Side-chain replacements in a nanobody against a BrnT family toxin

The target was a BrnT family toxin from Rhodobacterales: MRFSWDEAKREAVLAKHGIDFVDILPMFAGRLLVIPSHRDEPRWLAIGMVDGLEYAVVFTRRGDELRLISARRAKRNERRHYHAHEP

The starting nanobody, numbered sequentially along its chain, was: EVQLVESGGGLVQAGGSLRLSCAASGSSTLFPYLRWYRQAPGKQRELVASIFGDSIIYYVDSVKGRFTISRDNAENTLYLQMNSLKPEDTAVYYCWDRPSIFDPNDYWGQGTQVTVSS

Backbone model:
Amino acid sequence: MRFSWDEAKREAVLAKHGIDFVDILPMFAGRLLVIPSHRDEPRWLAIGMVDGLEYAVVFTRRGDELRLISARRAKRNERRHYHAHEP
Amino acid sequence: EVQLVESGGGLVQAGGSLRLSCAASGSSTLFPYLRWYRQAPGKQRELVASIFGDSIIYYVDSVKGRFTISRDNAENTLYLQMNSLKPEDTAVYYCWDRPSIFDPNDYWGQGTQVTVSS
């Protein structure tokens, strides 16, 4: 699975949320809760885990790559929904 | 303590190829968060490629399609295959390893020089 992002956006998200896109990529190796994020654009919100913590990542598909747009810690309701769908 | 040892650097003509290796010494096992960084003279160290497990892979745009990161768990070794090398790829290349993304302890290799002549 391959990824891309705008470098300026990576730096902005890191400064704002303390999250580096490269550090959270492992969440895509596990279970994801994926929700449409935008009505008119093919954007998605993925909820997943890295090292015991839940993250929320906005992405779009670009060919065979996932292009990351933003990242933050998952909110309480998002964490609740994520864990409610565990097998 | 984990010590990382890079090898495979050298002098090569533009368009050429090199394969870098990174091994953990002293019975240590490489952790799942593995990366290659590079630092050109007068520049900051920059991420080149990242791999988690065998399948979660990222490349900086300037090396996409030319470089391939991989790991061999049986040999406990990280690789960087560098093809179609350009003078701007000239740098010291470092492998990087971390036990957990939240662990403040990074493990760095000593670096291996890659020089690409025009």
């Amino acid at each position: 699975m391959r990824f891309s992002w705008d470098e300026a956006k990576r730096e902005a998200v890191l400064a704002k949320h303390g999250i580096d896109f490269v550090d959270i990529l492992p969440m895509f190796a596990g279970r994801l809760l994926v929700i449409p994020s935008h009505r008119d654009e093919p954007r998605w919100l993925a909820i997943g885990m890295v090292d015991g913590l839940e993250y929320a990542v906005v992405f779009t598909r670009r060919g065979d790559e996932l292009r990351l747009i933003s990242a933050r810690r998952a909110k309480r309701n998002e964490r609740r929904h994520y864990h409610a769908h565990e097998p | 303590e984990v010590q990382l040892v890079e090898s495979g650097g050298g002098l090569v003509q533009a368009g050429g190829s090199l394969r870098l290796s990174c091994a953990a010494s002293g019975s240590s096992t490489l952790f799942p968060y593995l990366r290659w960084y590079r630092q050109a003279p007068g520049k900051q160290r920059e991420l080149v490629a990242s791999i988690f497990g065998d399948s979660i892979i990222y490349y900086v745009d300037s090396v996409k399609g030319r470089f391939t990161i991989s790991r061999d768990n049986a040999e406990n070794t990280l690789y960087l295959q560098m093809n179609s090398l350009k003078p701007e790829d000239t740098a010291v290349y470092y492998c990087w390893d971390r036990p957990s993304i939240f662990d403040p302890n990074d493990y760095w290799g000593q670096g291996t020089q890659v020089t690409v002549s025009s």

All structures and binding outcomes here were computer predictions, not measurements.

Round 1 assessed S to F at position 55, I to W at position 56 and S to K at position 100, and predicted binding was far weaker than that of the incumbent, the best design so far. In CDR2, S55 had made a backbone hydrogen bond with target M1, and I56 had nestled against target F3, L25, F28 and A29. In CDR3, S100 had hydrogen-bonded to target D51. The variant had no reliable pose, perhaps because tryptophan overfilled a site suited to isoleucine.

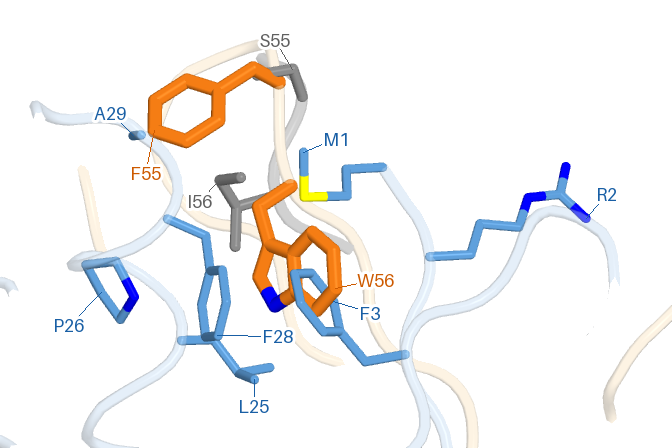
S55F and I56W overlaid on the incumbent's pose near target M1, F3, L25, F28 and A29, with old side chains gray, new ones orange and target residues blue. These views use one predicted model apiece and draw its polar contacts as dashes; the text goes by what most predictions agree on, which may be fewer bonds.

With S to H at position 50 and Y to V at position 58, both in CDR2, the round 2 binder was predicted to bind much less readily. S50 had only grazed target V22, while Y58 had rested against target W5. No trustworthy pose emerged. Valine may have been too short to replace that ring contact, or histidine too bulky beside the target's helix.

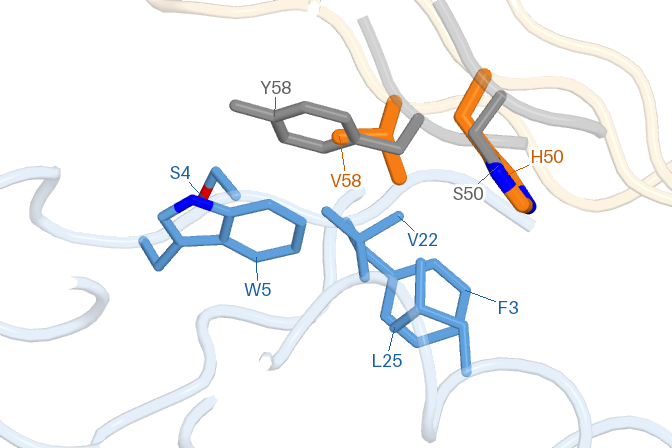
S50H and Y58V with target F3, S4, W5, V22 and L25.

In round 3, Y to Q at position 33 and S to F at position 100 greatly weakened the predicted interaction. Y33, in CDR1, had leaned on target P26 and, like S100, hydrogen-bonded to target D51. The model could not place the variant with confidence. Phenylalanine offered that aspartate no hydroxyl and needed more room, but its effect could not be separated from the glutamine's.

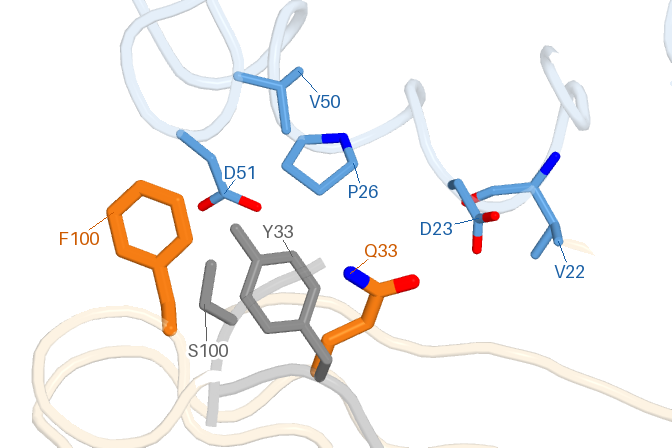
Y33Q and S100F with target P26 and D51.

Round 4 tested Y to F at position 33 and Y to V at position 58, and modelled binding was much weaker. Phenylalanine kept the ring that had met target P26 but lacked the hydroxyl for target D51. The pose was again uncertain. Both variants with V58 had now fared badly, casting suspicion on the loss of the ring beside target W5.

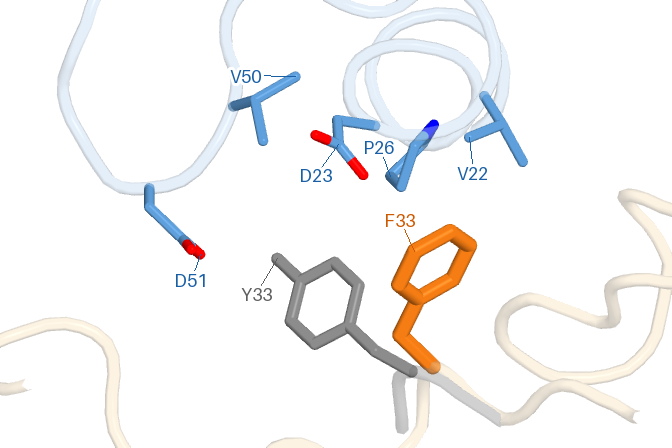
Y33F overlaid on the incumbent's pose near target P26 and D51.

Given S to F at position 55 and I to M at position 57 in round 5, the binder was expected to bind far less readily. Both original residues had made backbone hydrogen bonds with target M1, and the variant found no dependable pose. Such bonds do not use side chains directly, but a bulky ring or the loss of strand-favoring isoleucine could have disturbed the backbone's alignment.

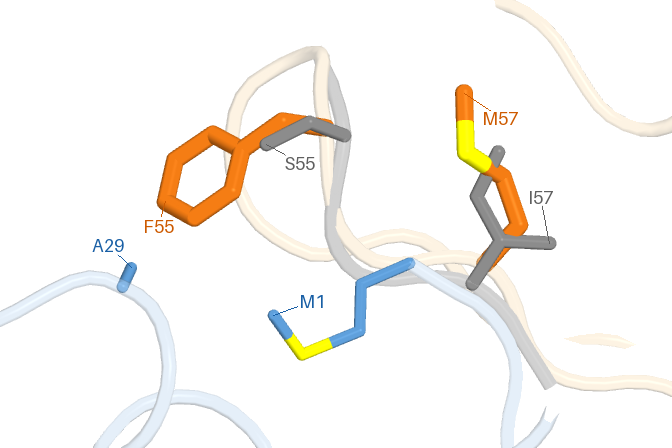
S55F and I57M overlaid on the incumbent's pose near target M1 and A29.

Round 6 combined F to L at position 52, S to N at position 55 and Y to W at position 58, which sharply weakened the computed interaction. F52, in CDR2, had covered target P26 and A29, with S55 at target M1 and Y58 at target W5. No credible pose remained. Leucine may have missed the flat contact a ring makes with proline, though any of the three could have been responsible.

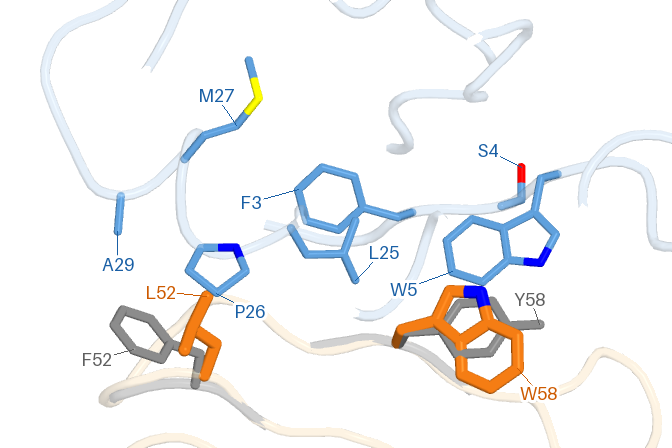
F52L and Y58W overlaid on the incumbent's pose near target W5, P26 and A29.

The round 7 variant carried Y to Q at position 58 and I to L at position 101, and its predicted binding fell far below the incumbent's. I101, in CDR3, had lain against target D23 and V50, with a backbone hydrogen bond to target D51. Its placement was unresolved after the change. Leucine altered only the branching, whereas glutamine removed the ring beside target W5 and seemed the likelier cause.

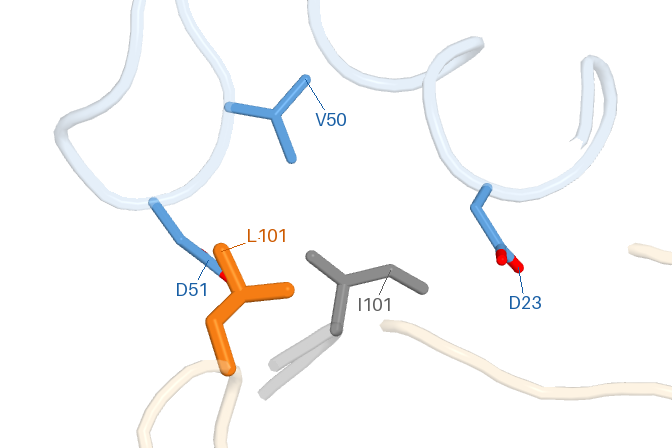
I101L overlaid on the incumbent's pose near target D23, V50 and D51.

With Y to S at position 33 and S to A at position 100, the round 8 binder was predicted to bind more readily and became the incumbent. Neither new residue held a steady contact, so two hydrogen bonds to target D51 and the packing on target P26 were gone. Elsewhere, binder R98 in CDR3 gained a salt bridge with target D23. Smaller side chains may have let the loop settle into that pairing, which would also fit the poor results with larger residues at these positions.

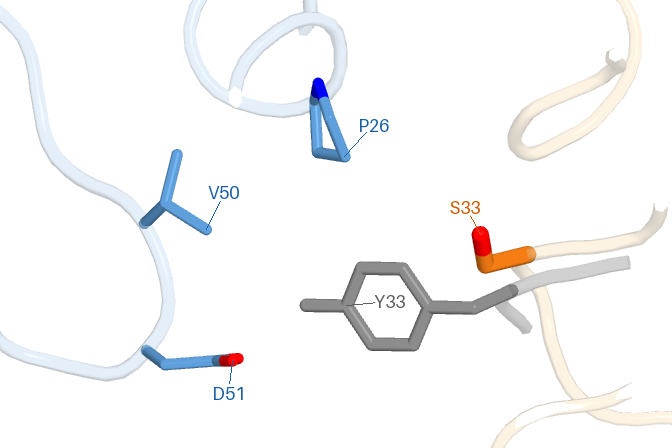
Y33S with target P26, V50 and D51.

In round 9, R to W at position 35, Y to E at position 59 and I to Y at position 101 severely weakened the predicted interaction. R35, in CDR1, had packed against target V22 and formed a salt bridge with target D23. Y59, in CDR2, had merely brushed target R2, and I101 now rested on target D51. The variant could not be placed reliably. Tryptophan could not replace arginine's charge, a plausible part of the loss.

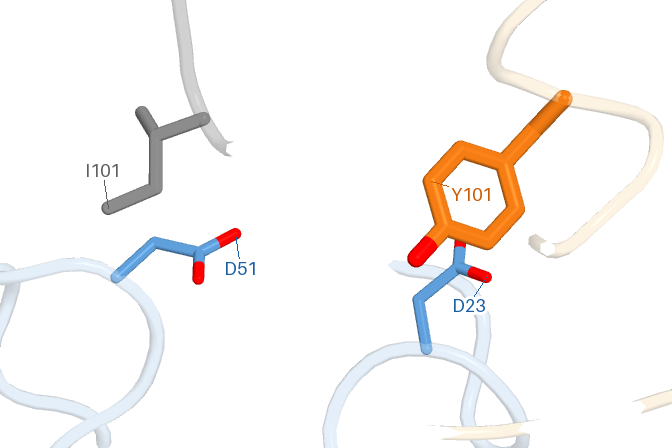
I101Y overlaid on the incumbent's pose near target D23 and D51.

Round 10 assessed F to D at position 52 and I to V at position 57, and computed binding was far weaker. F52 had covered target P26 and A29, while the I57 backbone now bonded to both M1 and F3 in the target's strand. No firm pose was found. Valine was a mild change, so the stronger suspect was a charged aspartate facing a nonpolar patch of helix.

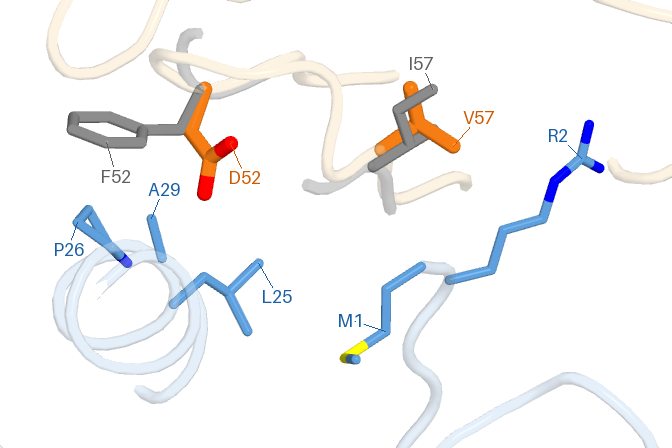
F52D and I57V overlaid on the incumbent's pose near target M1, P26 and A29.

Carrying R to Q at position 35 and I to F at position 56, the round 11 binder was expected to bind much less readily. Its pose was indeterminate. Glutamine lacked the charge R35 had offered target D23, and phenylalanine put a rigid ring where I56 had fitted among target F3, L25, F28 and A29. Either could have explained the loss, and both echoed earlier results at these positions.

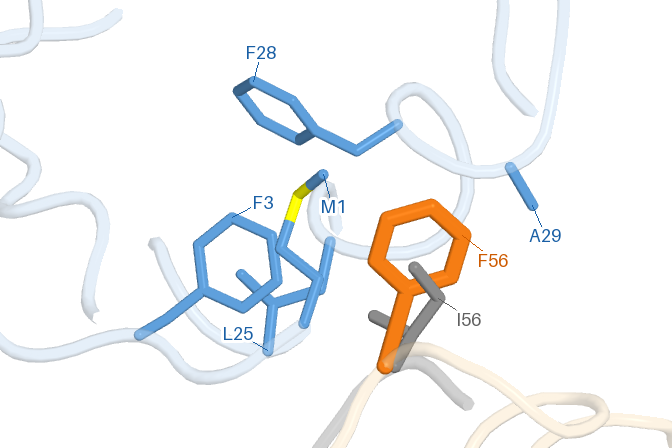
I56F overlaid on the incumbent's pose near target F3, L25, F28 and A29.

In round 12, F to Y at position 52 and F to R at position 102 strengthened the predicted interaction, and both were carried forward. Y52 kept the ring contact with target P26 and A29. Position 102, in CDR3, had no lasting contact before or after, so the contacts did not explain the gain. Arginine might have suited the acidic surface around target D23 and D51 from a distance.

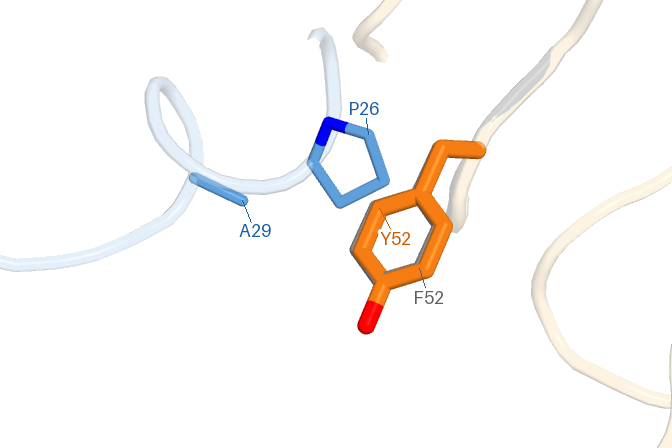
F52Y with target P26 and A29.

Round 13 tested I to L at position 57, Y to F at position 58 and Y to F at position 59, and modelled binding was much weaker. These residues had lined the start of the target chain: I57 bonded to M1 and F3, Y58 lay on S4 and W5, and Y59 skimmed R2. Although each replacement was conservative, no convincing pose survived. Leucine's weaker strand preference or the missing hydroxyls may have mattered.

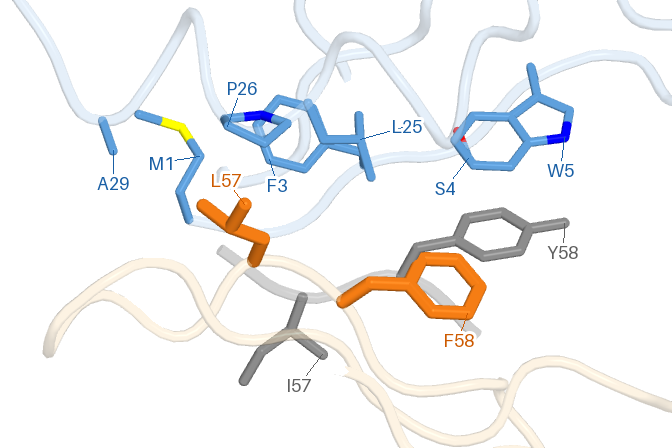
I57L and Y58F with target M1, F3, S4 and W5.

With S to F at position 50 and Y to D at position 59, the round 14 binder was predicted to bind far less readily. F50 pressed on target V22, L25 and P26, where serine had hardly reached V22, and D59 lost the faint contact with target R2. The pose shifted, taking binder R35 off target V22 and binder Y58 off target S4. The added ring seemed to act as a wedge, gaining local contacts at the expense of the overall fit.

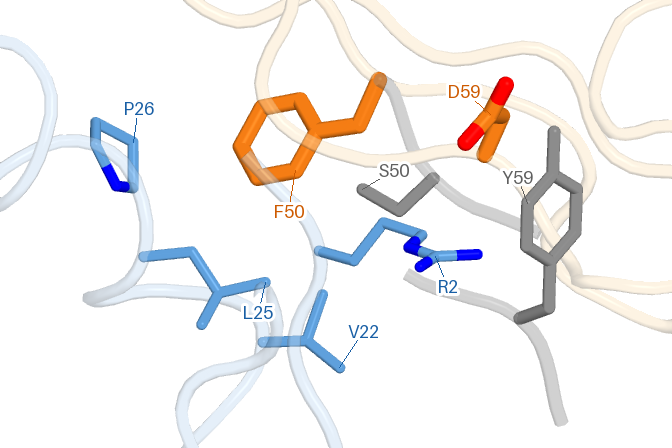
S50F and Y59D with target R2, V22, L25 and P26.

In round 15, Y to R at position 52 and Y to F at position 59 greatly weakened the computed interaction. Y52 had covered target P26 and A29, and Y59 had only just reached target R2. The model settled on no clear pose. Like leucine and aspartate, arginine removed the ring at position 52, although F59 had also appeared in a much weaker variant.

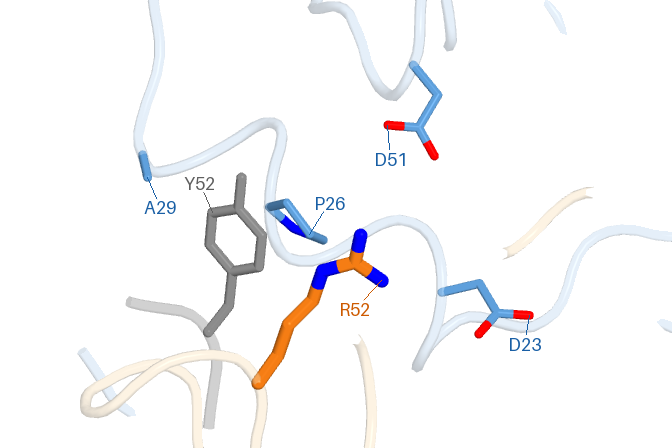
Y52R with target P26 and A29.

The round 16 variant carried S to N at position 55, Y to H at position 58 and A to S at position 100, and its predicted binding was stronger, making it the incumbent. N55 kept the backbone bond to target M1, and the restored S100 made no steady contact. H58 gave up tyrosine's contact with target S4 but stayed on W5 and added a hydrogen bond to the F3 backbone. A small polar ring could thus serve both roles, though its share of the gain was unknown.

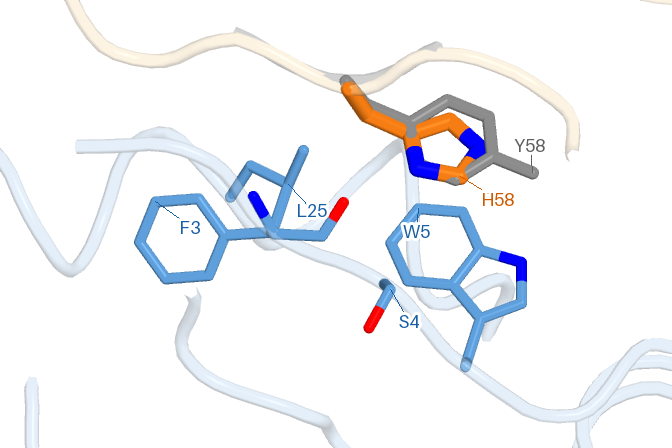
Y58H with target F3, S4, W5 and L25.

Given S to R at position 50 and N to S at position 55 in round 17, the binder was expected to bind much less readily. S50 had sat at the edge of target V22 and L25, N55 had bonded to target M1, and the variant lacked a secure pose. Because S55 had served in earlier incumbents, arginine was the likelier cause. As with histidine and phenylalanine, position 50 apparently had too little room.

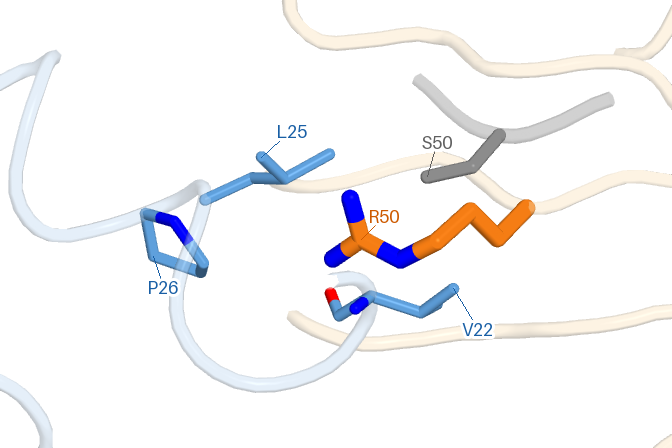
S50R with target V22, L25 and P26.

In round 18, T to R at position 29 and H to Y at position 58 left the predicted interaction about the same, and the incumbent stayed. Position 29, in CDR1, made no stable contact with either side chain. Y58 traded the hydrogen bond to target F3 for packing on S4 and kept the W5 contact. The two rings therefore seemed comparable, which cautioned against crediting histidine alone for round 16.

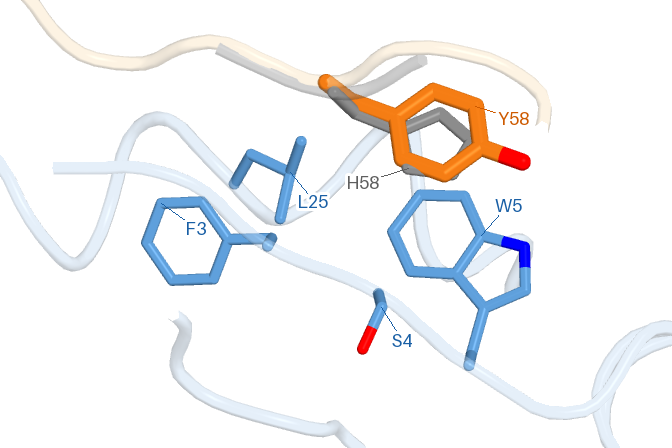
H58Y with target F3, S4, W5 and L25.

The best design came from round 16, with a confidently modelled interface and far stronger predicted binding than the start. It kept Y to S at position 33, F to Y at position 52, S to N at position 55, Y to H at position 58 and F to R at position 102, with position 100 back at serine.

Its sequence was: EVQLVESGGGLVQAGGSLRLSCAASGSSTLFPSLRWYRQAPGKQRELVASIYGDNIIHYVDSVKGRFTISRDNAENTLYLQMNSLKPEDTAVYYCWDRPSIRDPNDYWGQGTQVTVSS

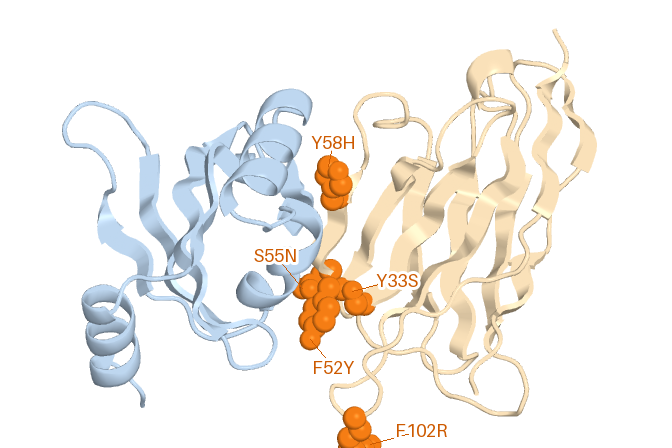
The final complex, with the target pale blue, the binder pale orange and side chains that differ from the start as orange spheres.

The predictions favored a binder that paired CDR2 with the target's first strand, through the backbones of N55 and I57, while covering the neighboring helical surface. That coverage came from isoleucine at position 56 against target F3, L25, F28 and A29, and an aromatic ring at position 52 against target P26 and A29. Histidine or tyrosine at position 58 suited target W5. Binder R35 and R98 supplied positive charge for target D23, while in the framework L47 packed on target V22 and K64 paired with target E65.

The predictions also favored small side chains at binder positions 33, 50 and 100, and did not require hydrogen bonds to target D51. They argued against large rings at positions 55 and 56, losing the ring at 52 or 58, removing the charge at 35, and replacing I57, Y59 or I101. Because every replacement was tested alongside others, these preferences remained inferences from the pattern across rounds.